# A helical minibinder and its variants against a DUF2623 protein

The starting design was a helical minibinder of 63 residues that laid its first and fourth helices against a DUF2623 domain-containing protein from Gammaproteobacteria. None of these binders was made or assayed; their structures and binding effects alike are predictions.

Target sequence: MENHFGKGLMAGLQASYADTATHAANFCADYERGFVLGYSHRMFEKTGDRQLSAWEAGILTRRYGLERDWVMDFFKEGNSSTAQRYFMAGYRLES

Starting design: MSRNDRLVLRYLTQRVKDAGDDELLRLIRSRRGIEEGFEDIARRNPQAAIIVDKYDAWRREQQ

Binder residues Asn4, Val8, Tyr55 and Trp58 gathered around target Met10. Along helix 1, the binder's Tyr11 and Gln14 met target His41, while its Arg10 and Asp18 formed salt bridges with target Glu45 and Arg50, respectively. From helix 4, binder Ile51 rested against target Phe5, Leu9 and Phe74.

All mutations were in the binder. Each design was compared with the parent sequence, meaning the best design up to that point.

## Arg10Lys+Gln14Phe

Arg10Lys+Gln14Phe, both in helix 1, came out far behind in the prediction. Binder Arg10 had paired with target Glu45, and binder Gln14 had lain against target His41 and Phe44. The variant could not be placed reliably on the target. A shorter cation or a bulky ring may have fitted poorly, but their effects could not be separated.

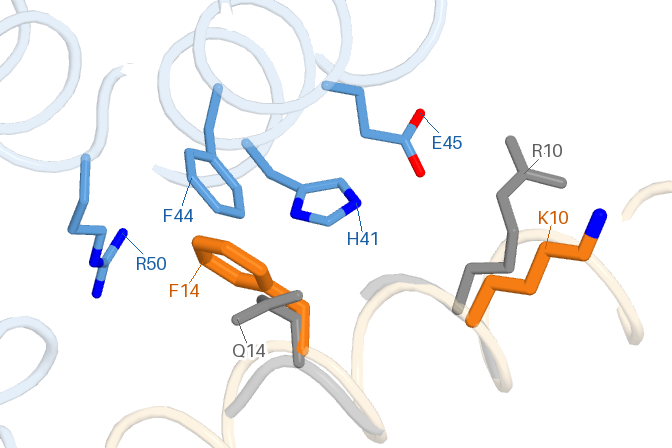
Arg10Lys+Gln14Phe laid onto the parent's pose, with old side chains in gray, new ones in orange and target His41, Phe44, Glu45 and Arg50 in blue. Here and below, any dashes link polar atoms that lie close in one sampled model; the discussion ignores those that don't recur across predictions.

## Lys54Gly

On helix 4, Lys54Gly underperformed severely in silico. The lysine had leaned on target Phe5 and made a backbone hydrogen bond to target Asn3. Glycine removes the side chain and tends to loosen helices, though no dependable pose emerged to show whether either mattered.

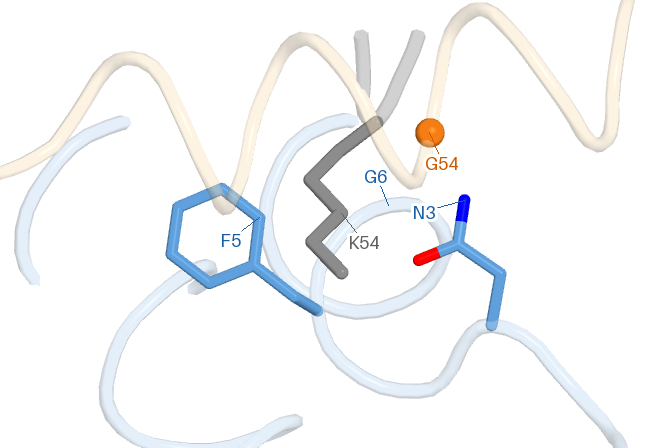
Lys54Gly laid onto the parent's pose beside target Asn3, Phe5 and Gly6.

## Lys54Met

Lys54Met also gave a much poorer predicted binder. Methionine suits helices and might have replaced the lysine's aliphatic stem against target Phe5, yet the binding mode was again uncertain. Side-chain length alone was apparently insufficient in this background.

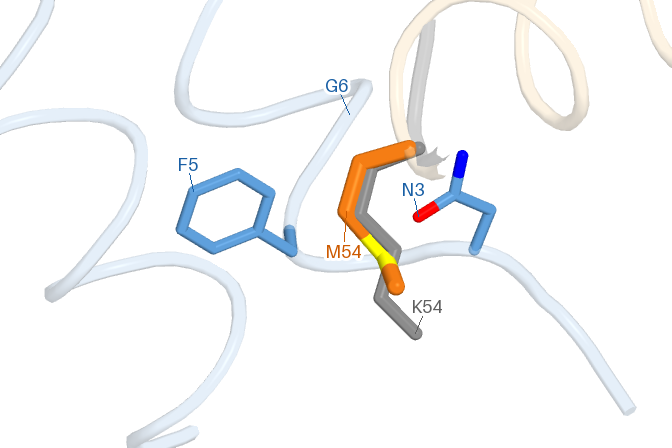
Lys54Met with target Asn3, Phe5 and Gly6.

## Asp40Leu+Lys54Gly

Asp40Leu+Lys54Gly came out far ahead in the prediction and became the parent sequence. Binder position 40, in helix 3, had no persistent target contact before or after. Gly54 kept the backbone hydrogen bond to target Asn3 but lost the lysine's contact with target Phe5. Elsewhere, binder Tyr11, Gln47 and Ile50 gained contacts with target Leu37, Asp73 and Trp70, respectively. Binder Arg15 no longer sat near the like charge of target Arg50, and binder Ile51 left target Phe5.

Since Lys54Gly alone had fared so badly, Asp40Leu made the difference in this background, perhaps by changing how the binder's helices settled together. Whether the glycine helped once leucine was present remained unknown.

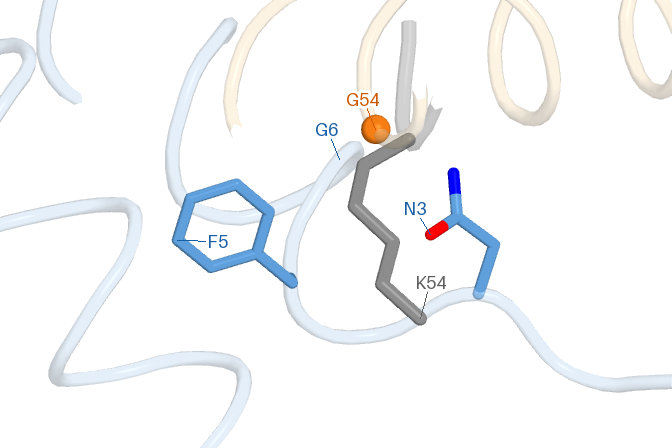
The Lys54Gly mutation of this pair, with target Asn3, Phe5 and Gly6.

## Gln14Phe

Tried alone on the new parent sequence, Gln14Phe underperformed in silico. The ring kept the glutamine's contacts with target His41 and Phe44 and reached target Arg50, while binder Gln47 gained a hydrogen bond to the backbone of target Asp73. These additions did not explain the decline, though a flexible polar residue may suit this partly charged patch better.

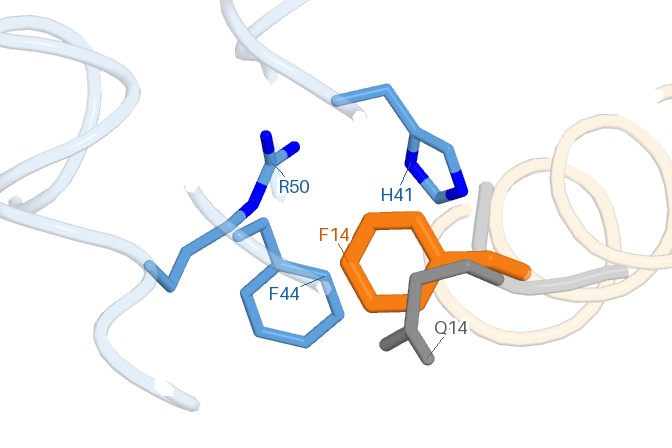
Gln14Phe among target His41, Phe44 and Arg50.

## Gln47Val

The Gln47Val design was a poorer predicted binder. From helix 4, glutamine had spanned target Asp73 and Phe74, whereas valine met only Phe74. Its shorter reach probably counted against it, as may the modest helix propensity of a β-branched residue.

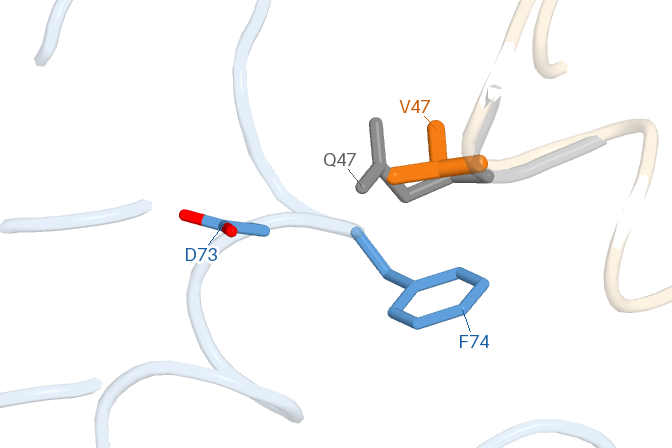
Gln47Val beside target Asp73 and Phe74.

## Arg15Leu

Arg15Leu, in helix 1, outperformed the parent sequence in silico and was carried forward. Arginine had rested on target Phe74 and hydrogen-bonded to its backbone. Leucine only grazed that residue, but binder Ile51 gained contact with target Leu9. The benefit may therefore have been indirect, with a compact nonpolar side chain letting its neighbors seat better.

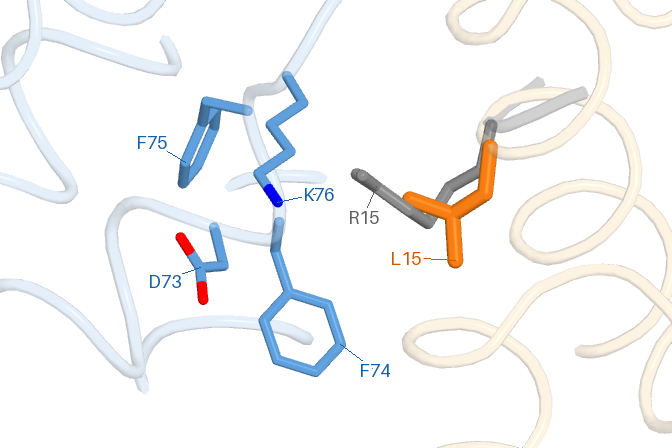
Arg15Leu near target Asp73, Phe74, Phe75 and Lys76.

## Tyr55Ala+Ala57Asn

With Tyr55Ala+Ala57Asn in helix 4, the design fell far behind in the prediction. Binder Tyr55 had covered target Met10, while binder Ala57 had just brushed target Asn3. No trustworthy pose was obtained for the variant. Losing an aromatic ring beside methionine was a plausible cause, but asparagine, a weak helix former, could also have contributed.

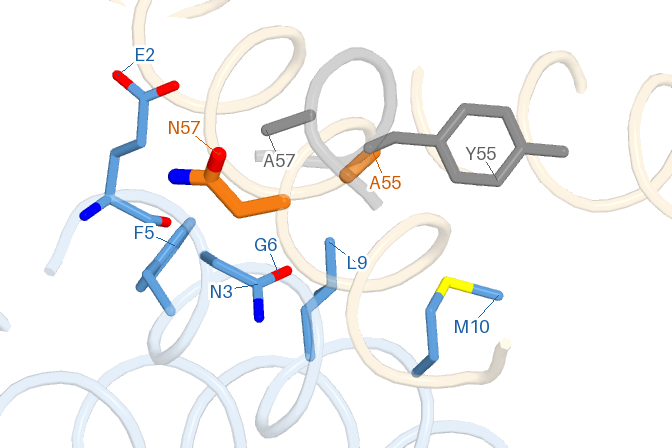
Tyr55Ala+Ala57Asn laid onto the parent's pose near target Asn3, Phe5, Leu9 and Met10.

## Glu61Met

Glu61Met produced a far poorer predicted binder. Near the end of helix 4, glutamate had sat against target Asn3, whereas methionine made only glancing contact with target Glu2, Asn3 and Lys7. This polar edge of the target seemed to offer little to a hydrophobic side chain.

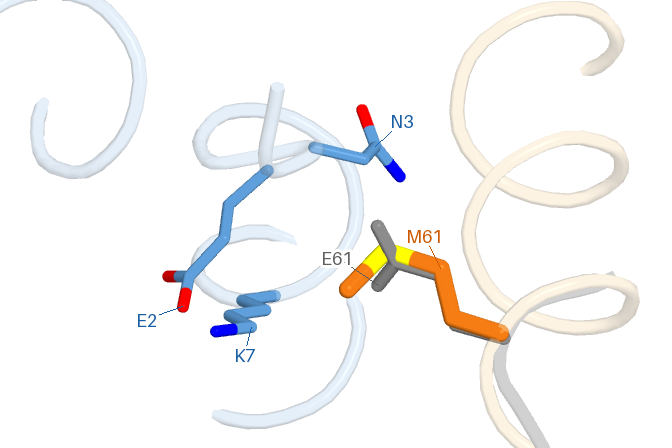
Glu61Met with target Glu2, Asn3 and Lys7.

## Gln47Met

Gln47Met came out about level in the prediction and was not kept. Like glutamine, methionine reached both Asp73 and Phe74 of the target. Set beside the valine result, this suggested that length mattered more here than the amide group.

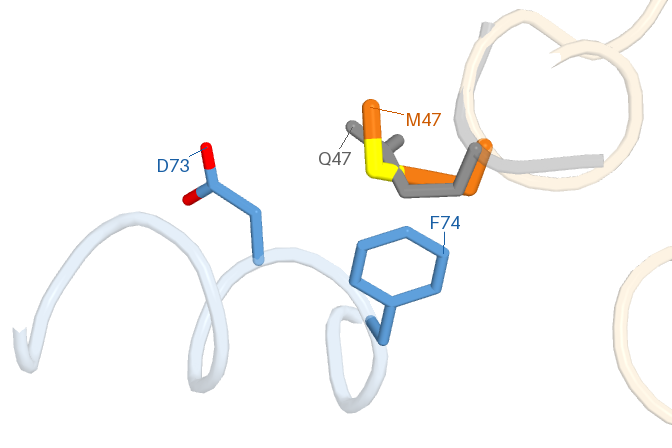
Gln47Met alongside target Asp73 and Phe74.

## Tyr11Ser

In helix 1, Tyr11Ser underperformed by a wide margin in silico. Tyrosine had bridged target Leu9, Leu37 and His41, but serine retained only His41, and binder Ile51 also lost target Leu9. The small side chain probably left part of the interface unfilled.

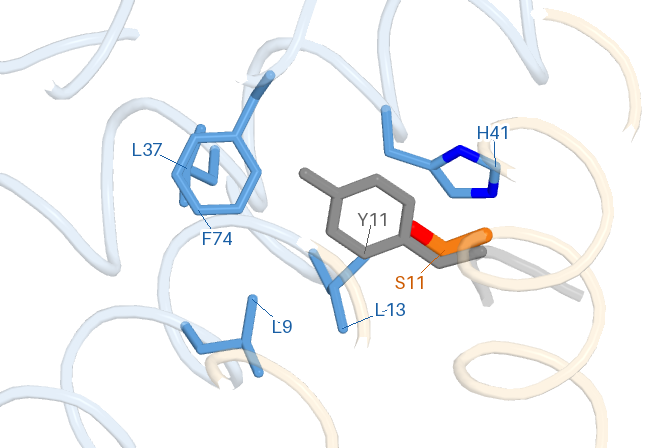
Tyr11Ser amid target Leu9, Leu13, Leu37, His41 and Phe74.

## Gly37Ile+Gln47Arg

Gly37Ile+Gln47Arg performed much like the parent sequence in silico, and neither mutation was retained. Binder position 37, in helix 3, made no lasting target contact in either form. Arg47 preserved the contacts with target Asp73 and Phe74 and added a salt bridge to Asp73, while binder Arg10 settled against target Glu45. These additions brought no evident net gain.

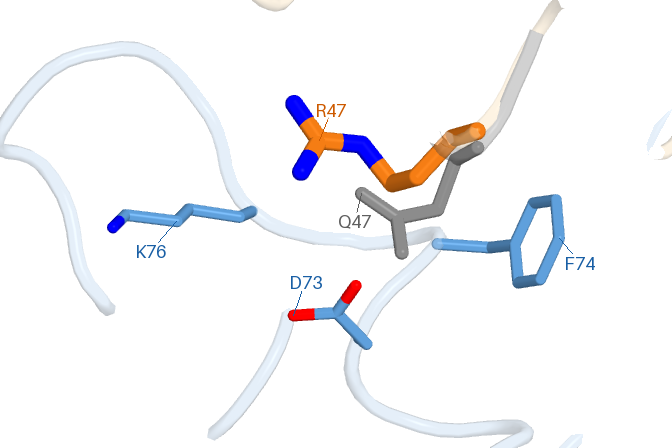
The Gln47Arg mutation of this pair, with target Asp73, Phe74 and Lys76.

## Tyr11Gln

Tyr11Gln gave a comparable predicted binder, so the tyrosine stayed. Glutamine kept contact with target His41 and hydrogen-bonded to the backbone of target Leu37, although both it and binder Ile51 lacked the earlier contact with target Leu9. The new bond, which serine had not made, may have offset the lost nonpolar surface.

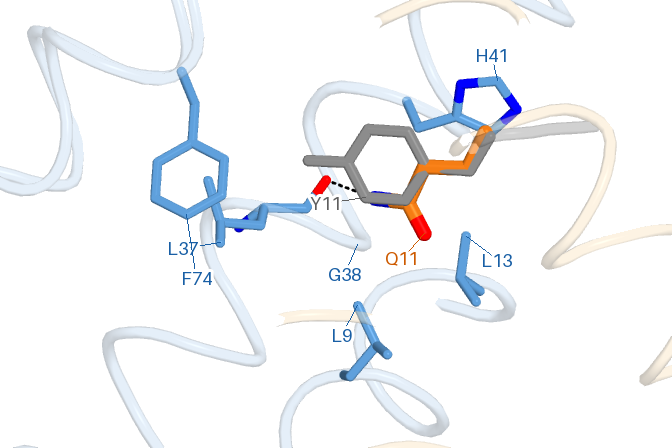
Tyr11Gln with target Leu9, Leu13, Leu37, Gly38, His41 and Phe74.

## Val8Tyr+Tyr11Met

The helix 1 pair Val8Tyr+Tyr11Met finished far behind in the prediction. Binder Met11 preserved the tyrosine's contacts with target Leu9, Leu37 and His41, while binder position 8 switched from target Met10 to Leu9. A large ring may have disturbed the fit around Met10, but neither mutation was examined alone.

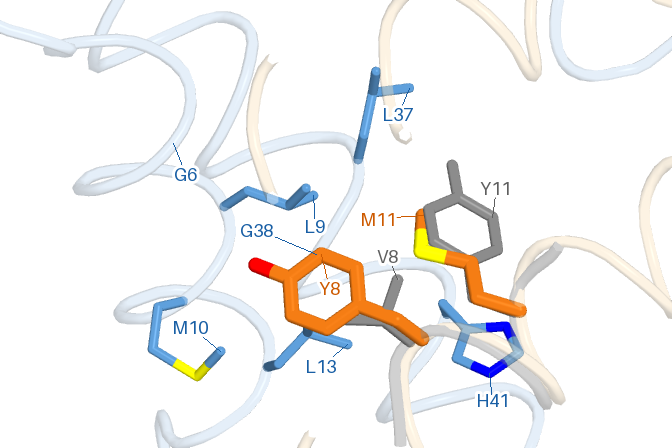
Val8Tyr+Tyr11Met near target Leu9, Met10, Leu37 and His41.

## Asp18Ala

Asp18Ala, in helix 1, left predicted binding about unchanged and was not adopted. The salt bridge to target Arg50 disappeared, while the hydrogen bond between the backbones of this residue and target Gly78 survived. The ion pair apparently contributed little, as is common where water competes for charged groups.

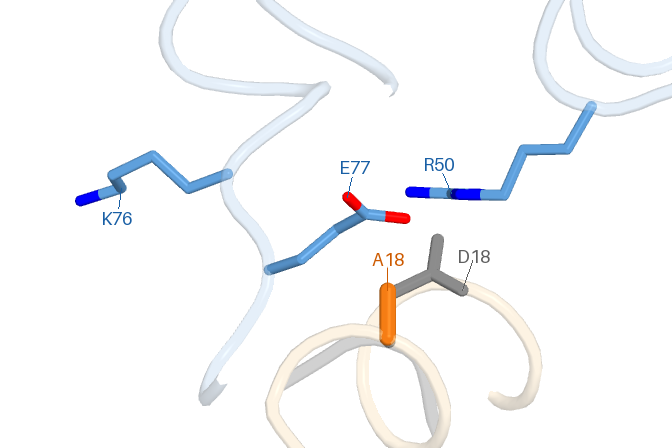
Asp18Ala beside target Arg50, Lys76 and Glu77.

## Gln47Arg

By itself, Gln47Arg roughly matched the parent sequence in silico and did not replace it. Arginine kept the glutamine's contacts with target Asp73 and Phe74, adding a salt bridge to Asp73 and a hydrogen bond to its backbone. It also approached the positive charge of target Lys76, which may have canceled some of the benefit.

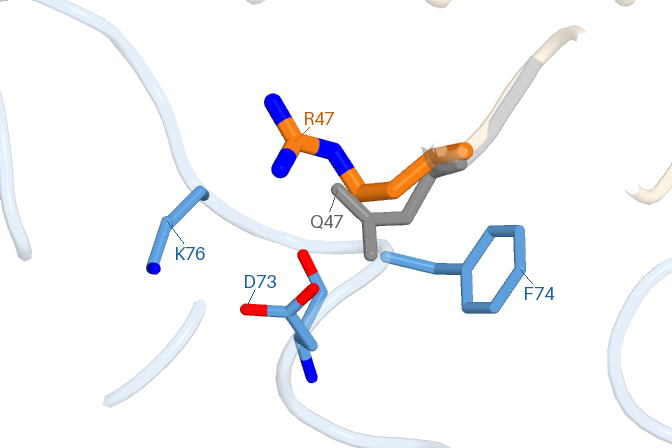
Gln47Arg near target Asp73, Phe74 and Lys76.

## Asn4Thr+Ile51Met

Asn4Thr+Ile51Met was a much poorer predicted binder. In helix 1, threonine maintained the asparagine's contact with target Met10. In helix 4, isoleucine had engaged target Phe5, Leu9 and Phe74, but methionine met only Phe5. That loss pointed to binder position 51, although a cost from the threonine could not be excluded.

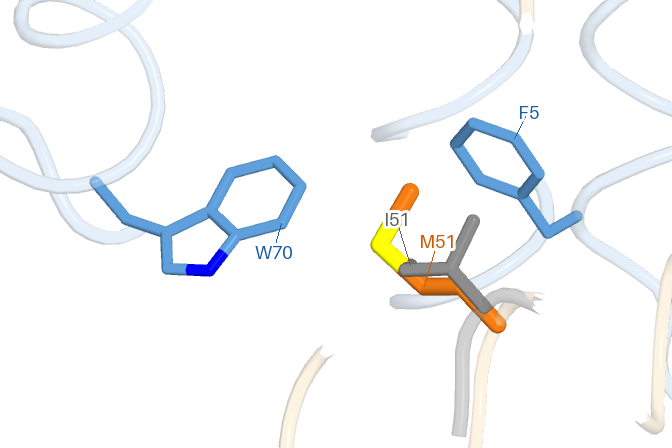
Ile51Met with target Phe5 and Trp70, the old binder laid onto the new pose.

## The final design: Arg15Leu+Asp40Leu+Lys54Gly

The best design of the series carried Arg15Leu+Asp40Leu+Lys54Gly. It came out far ahead of the starting design in the prediction, and its interface was modeled with confidence.

Final design: MSRNDRLVLRYLTQLVKDAGDDELLRLIRSRRGIEEGFELIARRNPQAAIIVDGYDAWRREQQ

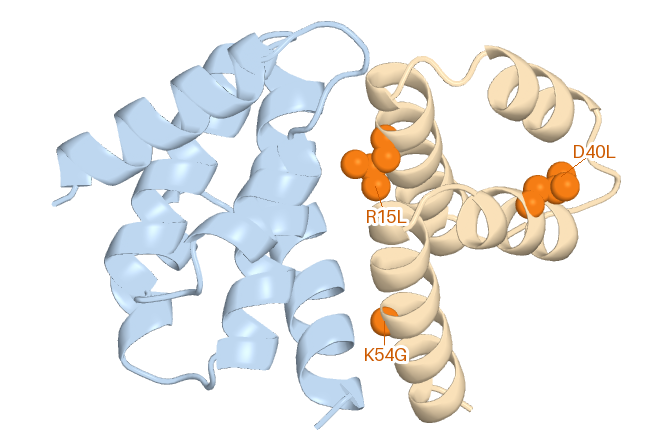
The whole final complex, with the target in pale blue, the binder in pale orange and the side chains that differ from the start as orange spheres.

## What this target wants from a binder

The predictions favored a closely fitted, largely nonpolar center. Binder Val8, Tyr55 and Trp58 joined Asn4 around target Met10, while binder Ile50 and Ile51 together covered target Phe5, Leu9, Trp70 and Phe74. Binder position 11 did best with tyrosine or glutamine reaching target Leu37 and His41. Position 47 accepted glutamine, methionine or arginine, all long enough to span target Asp73 and Phe74. Leucine was favored at binder position 15 and, alongside Gly54, at position 40, despite little or no direct contact.

At the rim, the predictions preferred the binder's polar Gln14 and Glu61 to the hydrophobic replacements tried. Binder Arg10 kept its pairing with target Glu45, though its worth was never isolated, and salt bridges from binder positions 18 and 47 made little difference. The models argued against short side chains at binder positions 11 and 47, and against replacing Lys54 while Asp40 remained. Less certainly, because the evidence came from paired mutations, they also disfavored enlarging the binder's Val8, trimming its Tyr55 or exchanging its Ile51 for methionine.